The target is a polyketide cyclase / dehydrase and lipid transport protein from Pseudonocardiales, or possibly one domain of it.

Target sequence: MPQVDLVSATFVVADPPRVAAAVHDEAFWRELWPGLALTVYQDRGVQGIRWNCSGALVGSCEVWLQQYGDGVIVHCYLRADLPPGQAAAAAGRTVRREVHRRQIQVNKVGFAFKDRLADRSSAGDDLPSSQA

Starting minibinder: DLVFEFEDDNVAFYRLAPLKKKGSRTTFLAFKGHKMDDEIRFYLALADFKKNGFISNNSIFPSDDLEEVKAFAEKAYEEYLKKQ

Modelled complex:
Amino acid sequence: MPQVDLVSATFVVADPPRVAAAVHDEAFWRELWPGLALTVYQDRGVQGIRWNCSGALVGSCEVWLQQYGDGVIVHCYLRADLPPGQAAAAAGRTVRREVHRRQIQVNKVGFAFKDRLADRSSAGDDLPSSQA
Amino acid sequence: DLVFEFEDDNVAFYRLAPLKKKGSRTTFLAFKGHKMDDEIRFYLALADFKKNGFISNNSIFPSDDLEEVKAFAEKAYEEYLKKQ
């Protein structure tokens, strides 16, 4: 089991090719996975991207794009360990803090991405966009 | 009411119980599965919905054992009920 093992998903009202183009922007990858050196090992086009990662964490991550209703569910997965020297010495609390930090970051980036790509406000949306 | 639907890398959400309501948004305890690198993982997650429309989810407990995730979900829900 990887030490950091998490999922975050956000629904975006936008057409699938536009969402796919946006997730292929490397600036987005750096926001989503800060401190990681990324190597694409599988480019799935409109279905997403899979990377090997190194740097602050060593493992793999994925963005999976699921067409759903009038938009796309953007699923973000990270499955990685602390670097070998740190992994052997890491306490469970240290690992949980890293997971929490990564979860917050991915979720924050997911909502920012959603707001940036939203085509327009949907009829029946009673809540304003959530901004911190 | 959970039905697992396997379709590429997705599994249907299992909404266990509402944990919190804020305006028109409801947060549920949910299950999620995902396949990556020929491995299937199960996740207990928090999922937000608006009028049956999905908003987002975030994992809180990962496992490669579905029964472990179910057991953890049951404990988490019992603790939620004790706080009611």
């Amino acid at each position: 089991m990887p030490q950091v093992d998490l999922v975050s998903a956000t629904f975006v009202v936008a057409d699938p090719p536009r969402v796919a183009a946006a997730v292929h922007d490397e600036a987005f990858w750096r926001e989503l996975w800060p401190g990681l050196a990324l190597t694409v090992y599988q480019d799935r086009g409109v279905q997403g991207i899979r990377w090997n990662c190194s740097g602050a964490l060593v493992g793999s991550c994925e963005v999976w794009l699921q067409q759903y209703g009038d938009g796309v569910i953007v699923h973000c997965y990270l499955r990685a360990d602390l670097p070998p020297g740190q992994a052997a010495a890491a306490a469970g609390r240290t690992v949980r803090r890293e997971v929490h930090r990564r979860q917050i970051q991915v979720n924050k980036v997911g909502f920012a991405f959603k707001d940036r790509l939203a085509d327009r406000s949907s009829a029946g949306d009673d809540l304003p966009s959530s901004q911190a | 009411d959970l039905v697992f639907e396997f379709e590429d890398d997705n599994v249907a959400f299992y909404r266990l119980a509402p944990l919190k309501k804020k305006g028109s948004r409801t947060t549920f305890l949910a299950f999620k599965g995902h396949k990556m690198d020929d491995e299937i993982r199960f996740y207990l997650a928090l999922a937000d919905f608006k009028k049956n429309g999905f908003i987002s989810n975030n994992s809180i407990f990962p496992s490669d054992d579905l029964e472990e995730v179910k057991a953890f979900a049951e404990k988490a829900y019992e603790e939620y009920l004790k706080k009611q």

All structures and binding effects here are predicted by computer, and none has been measured.

What does R25F do to the binder, whose R25 only grazes the target's L127?

Prediction: It ranks lower than the starting design. The phenylalanine finds no lasting partner, and so small a change in contacts does not explain the drop.

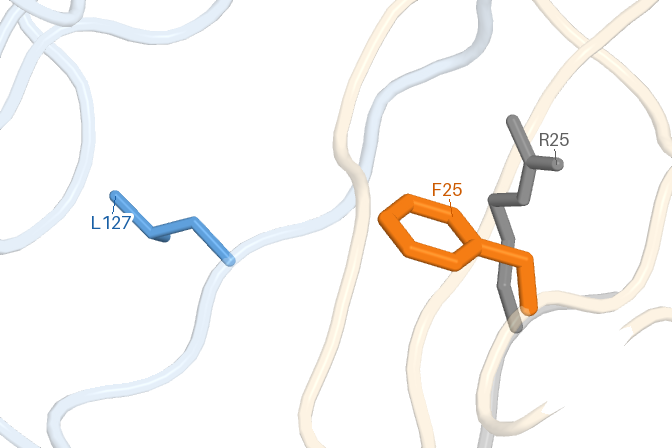
R25F near the target's L127, with the old side chain in gray, the new one in orange and target residues in blue. Here and below, any dashes link polar atoms that lie close in one sampled model; the text goes by what most predictions agree on, which may be fewer bonds.

How does I55S fare? The binder's I55 makes a backbone hydrogen bond with the target's F11 and rests against its F111.

Prediction: The swap is expected to hurt a great deal. The binder shifts, serine only brushes the target's A9 and T10, and the binder's F54 takes over the bond to F11. Isoleucine, which is hydrophobic and suits strands, probably helps keep the two backbones aligned.

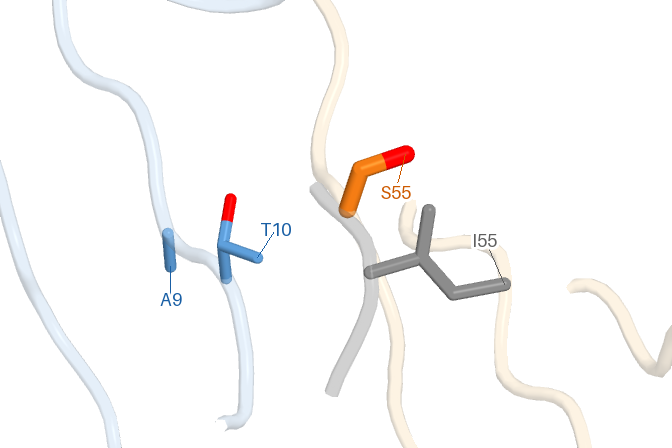
I55S with the target's A9 and T10, the old binder overlaid on the new pose.

What happens with Y43E? The binder's tyrosine lies across the target's D5, L6 and V7 and hydrogen bonds to D5 and R79.

Prediction: The variant ranks far lower, with no reliable placement on the target. Glutamate lacks the ring that covers this patch and would bring a negative charge near D5, both plausible costs.

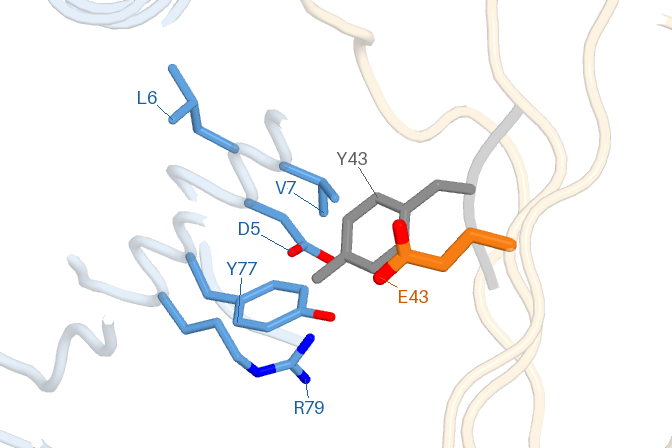
Y43E with the target's D5, L6, V7, Y77 and R79.

What about R25D, M36N and R41K together? Besides R25's light touch on the target's L127, M36 leans on its C61 and E62, while R41 contacts its M1 and R79 and forms a salt bridge with D5.

Prediction: The set is predicted to be very harmful, and the binder's position becomes uncertain. Lysine keeps the charge at 41 but shortens the reach, and asparagine gives up methionine's nonpolar surface. Either might matter, but the swaps cannot be separated.

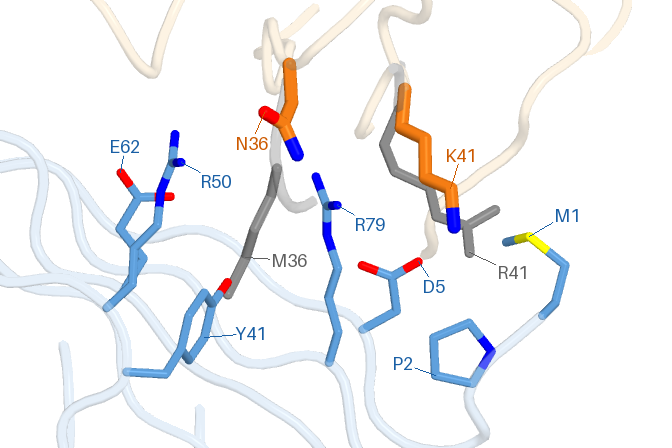
R41K and M36N on the earlier pose, with target residues including D5, E62 and R79.

How do D9Q, Y43Q and P62D work out? The binder's D9 touches the target's W64 near the similarly charged E62, Y43 covers its D5 to V7, and P62 meets its D5.

Prediction: They rank far lower and yield no dependable complex. Losing the tyrosine again is a likely contributor, as is placing an aspartate beside the target's D5, though neither is isolated here.

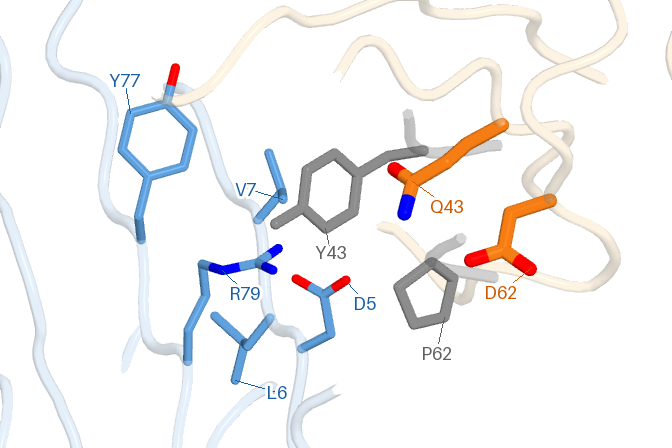
Y43Q and P62D with the target's D5, L6, V7, Y77 and R79.

What does Y43I make of the tyrosine's spot over the target's D5, L6 and V7?

Prediction: It too is expected to hurt badly, leaving no trustworthy binding pose. Hydrophobicity alone seems insufficient: isoleucine has neither the long, flat ring nor the hydroxyl that reaches the target's D5 and R79.

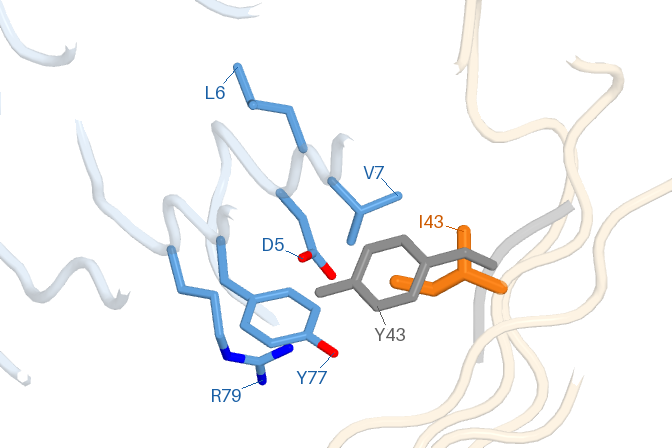
Y43I with the target's D5, L6, V7, Y77 and R79.

What follows from F54L, where the binder's phenylalanine nestles against the target's F11 and I73?

Prediction: This modest-looking swap ranks far lower, and the model cannot settle where the binder sits. Leucine is also nonpolar, so the size or flat face of the ring is probably what this patch needs.

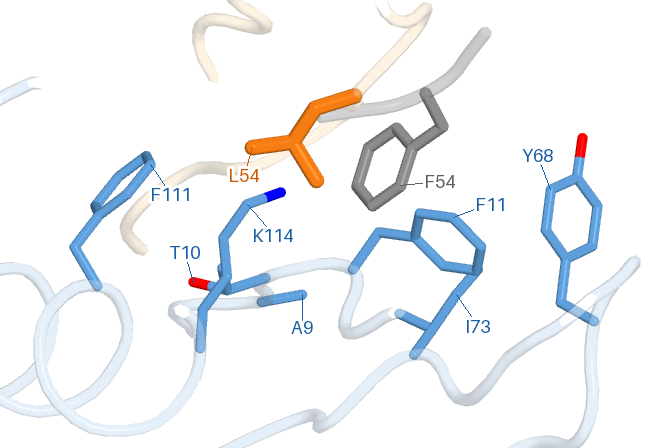
F54L on the earlier pose, with target residues including F11, Y68 and I73.

What comes of H34F, M36T and K50V? H34 hydrogen bonds to the target's E62 and Y77, M36 touches its C61 and E62, and K50 forms a salt bridge with its D125.

Prediction: The trio is predicted to be very harmful, with no convincing docked structure. Phenylalanine cannot make histidine's hydrogen bonds, threonine is shorter than methionine, and valine has no charge. Which loss matters most is unresolved.

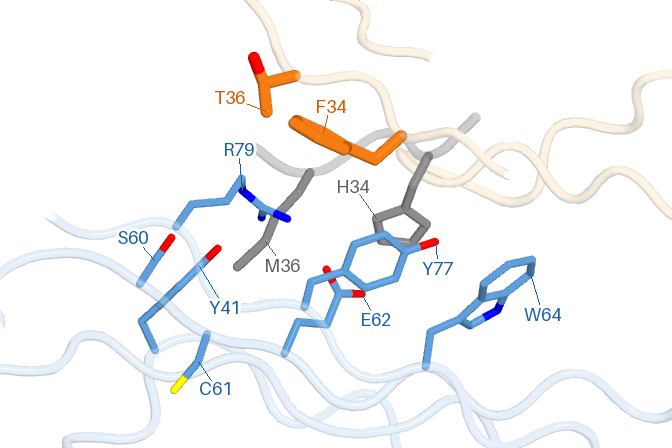
H34F and M36T with target residues including C61, E62, W64 and Y77.

What is the effect of N57A, at a binder residue whose backbone hydrogen bonds to the target's A9?

Prediction: It ranks far higher and becomes the working design. The backbone bond survives, the binder's F13 settles against the target's V7 and A9, and its K32 gains a hydrogen bond to the target's Y77. Asparagine's side chain had no evident partner, so a small nonpolar one may let the binder sit closer.

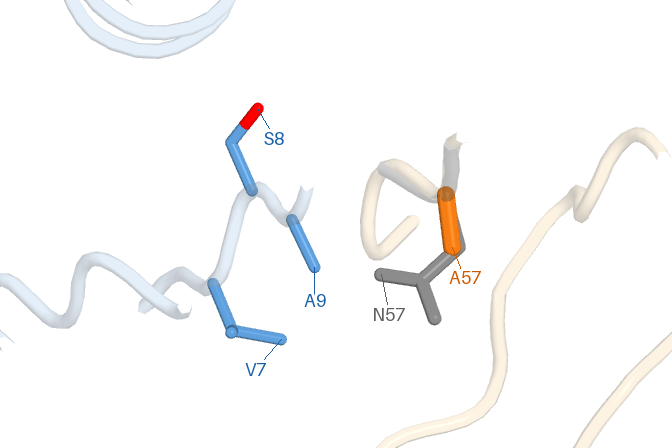
N57A with the target's V7, S8 and A9.

How does the working design take N10E, K32H and P62A? N10 skims the target's W64, K32 hydrogen bonds to its H75 and Y77, and P62 touches its M1 and D5.

Prediction: The combination is expected to help, and all three swaps join N57A in the working design. H32 keeps the bond to the target's Y77, A62 stays against its D5, and E10 has no regular partner. The binder's F13 now contacts the target's H75, perhaps reflecting a better fit around position 32, but no single swap can claim the gain.

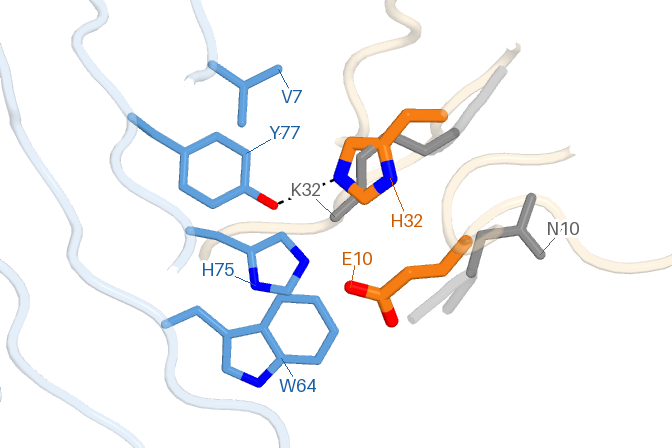
K32H and N10E with the target's V7, W64, H75 and Y77.

Where do F13W, H34L and N58Q lead? F13 lies against the target's A9 and H75, H34 bonds to its E62 and Y77, and N58 bonds to its S8, Q103 and N107.

Prediction: The variant ranks lower. W13 adds contact with the target's V7 and a hydrogen bond to its H75, but L34 makes no hydrogen bonds and Q58 keeps only the one to N107. The polar losses may outweigh whatever the larger ring offers.

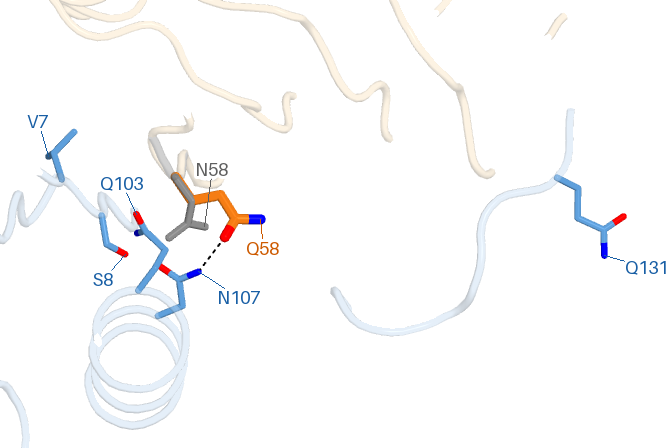
N58Q with target residues including S8, Q103 and N107.

What happens when D9E, K50Y and N58S arrive together? In the working design, D9 and K50 have no consistent partners, while N58 links the target's S8, Q103 and N107.

Prediction: They are predicted to be very harmful. The binder shifts, its F54 leaves the target's Y68 and I73, and S58 only just reaches Q103, while E9 and Y50 make no lasting contact. Serine looks too short for asparagine's job, although the other swaps could be responsible.

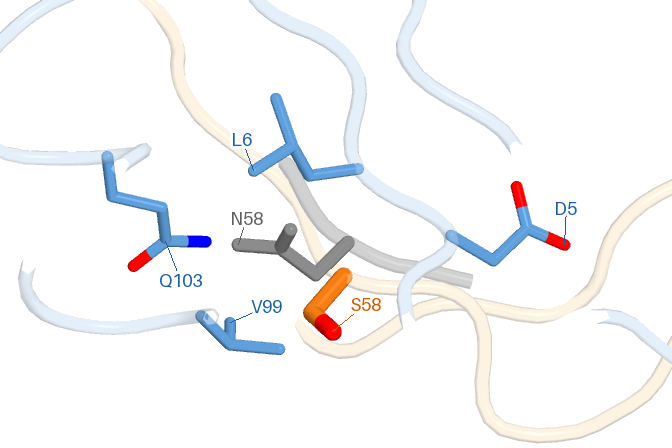
N58S with target residues including V99 and Q103, the old binder overlaid on the new pose.

What does K50Y do alone, given that the binder's lysine has no regular contact with the target?

Prediction: It ranks far lower, so the previous drop need not have come from N58S. The tyrosine finds no stable partner, yet the binder moves, bringing its F54 against the target's N107, G110 and F111. Direct contacts do not explain this; the swap may alter the binder's own shape.

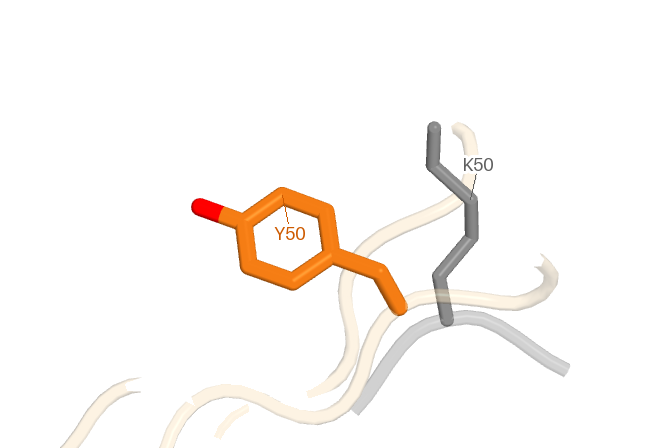
K50Y, the old binder overlaid on the new pose, with no target residue close enough to draw.

And D9E alone, in a binder loop with no firm hold on the target?

Prediction: The swap is predicted to be harmless but brings no gain, and the working design keeps D9. Glutamate also stays clear of the target, which probably explains why the extra length matters so little.

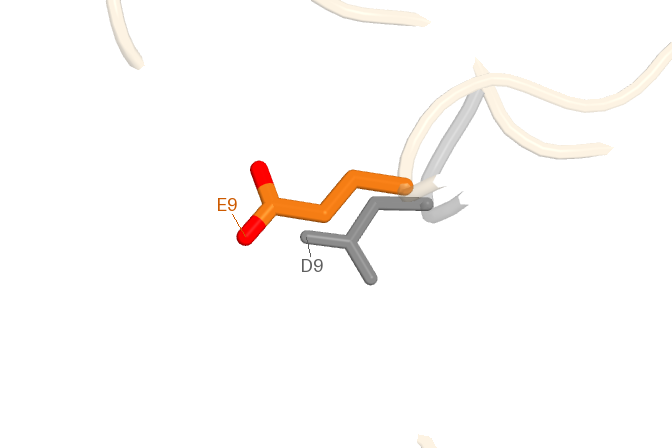
D9E, with no target residue close enough to draw.

How about D9E with V11P and G53R? The binder's D9 and V11 have no lasting target contacts, and G53 lightly touches the target's Y68.

Prediction: This set is expected to hurt severely, and no credible pose emerges. Since D9E alone changed little, suspicion falls on the other two. Proline may distort its loop, or arginine may crowd the space beside the binder's F54.

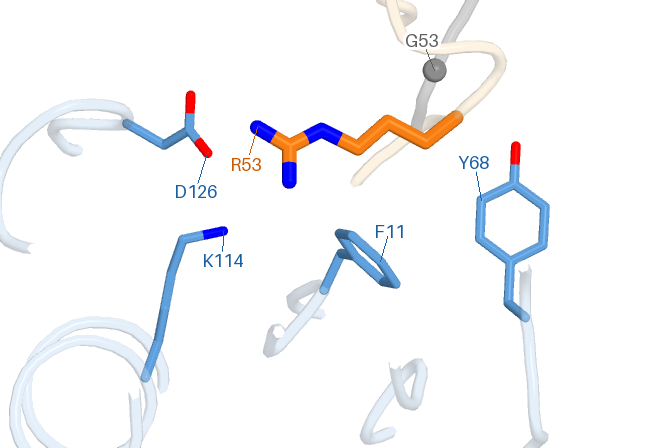
G53R on the earlier pose, with the target's F11, Y68, K114 and D126.

What results from F13L, H34R and K50Y? F13 contacts the target's A9 and H75, H34 sits among its E62, W64 and Y77, and K50 has no consistent partner.

Prediction: The variant ranks far lower and docks differently. L13 loses its contacts, R34 pairs with the target's D5 near the positive R79, and Y50 reaches its N107 and F111. K50Y was already damaging alone, so this says little about the other two swaps.

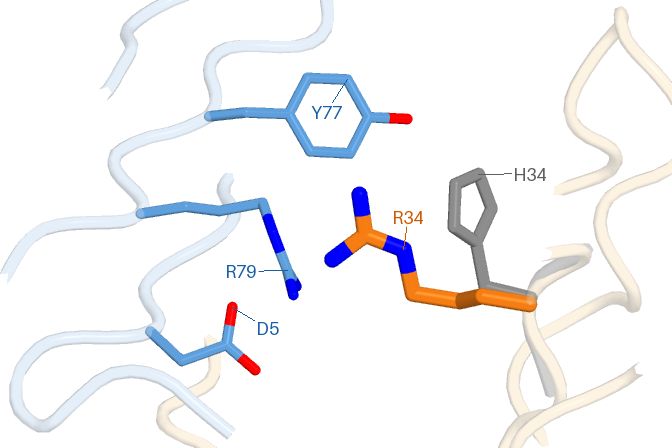
H34R with the target's D5, Y77 and R79, the old binder overlaid on the new pose.

What does Y43E do in the current working design, where the tyrosine bonds to the target's D5 and also covers L6, V7 and Y77?

Prediction: Once again it is predicted to be very harmful. This time the binder stays docked, with E43 against the target's V7 and Y77, but the position loses D5 and L6. Glutamate apparently cannot replace the ring and hydroxyl in either background.

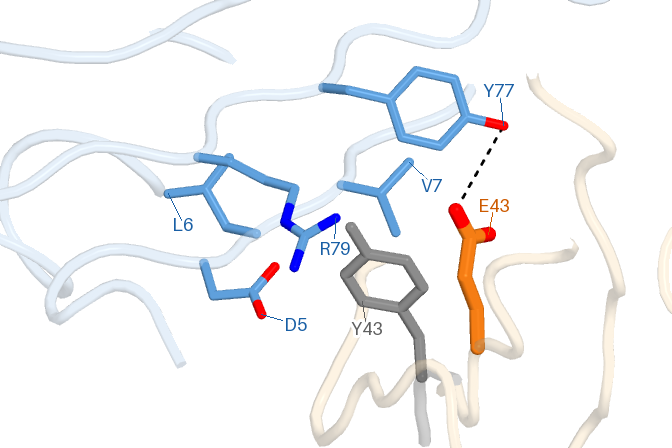
Y43E in the working design, with the target's D5, L6, V7, Y77 and R79.

What does F13V change, with the binder's ring resting on the target's A9 and H75?

Prediction: It ranks lower. Valine makes no lasting contact, and the binder's H34 loses its hydrogen bonds to the target's E62 and Y77. The ring probably both fills space and steadies neighboring contacts.

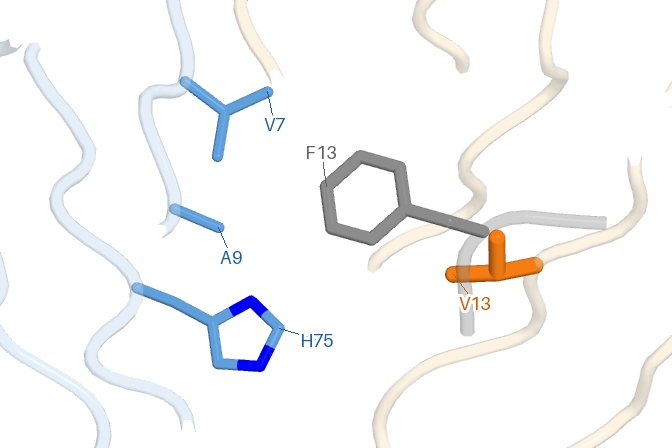
F13V with the target's V7, A9 and H75.

The best design overall carries N10E, K32H, N57A and P62A. It ranks far higher than the start, and its interface is predicted with confidence.

Final sequence: DLVFEFEDDEVAFYRLAPLKKKGSRTTFLAFHGHKMDDEIRFYLALADFKKNGFISANSIFASDDLEEVKAFAEKAYEEYLKKQ

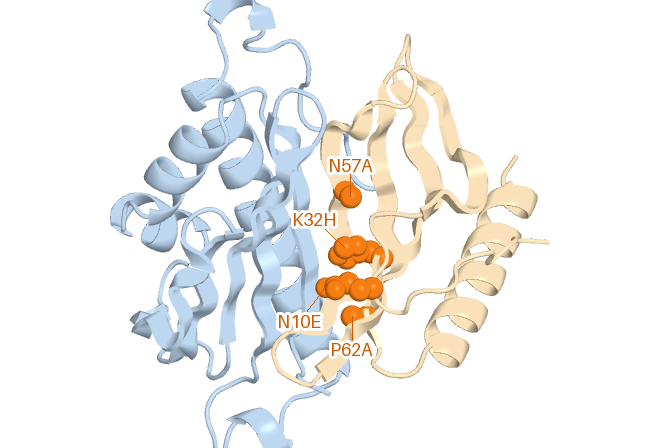
The final complex, with the target in pale blue, the binder in pale orange and the changed side chains as orange spheres.

For this target, the predictions favor a binder strand that pairs with the target's backbone at V7, A9 and F11, through binder residues S59, A57 and I55. Isoleucine is preferred to serine at 55, and alanine to asparagine at 57, the largest gain seen. Around that strand they favor aromatic side chains on the binder: Y43 over the target's D5 to V7, F54 by its Y68 and I73, and F13 against its A9 and H75.

Polar contacts complete the modelled interface. The binder's H32 and H34 bond to the target's Y77, H34 also to its E62, and N58 to its S8, Q103 and N107. The binder's D37, E39 and R41 form salt bridges with the target's R50, R79 and D5, respectively, with the binder's M36 lying close by. These look worth keeping, though none was changed on its own.

The predictions argue against trading those aromatic rings for smaller side chains, and against R25F and K50Y, which cost something despite making no steady contact with the target.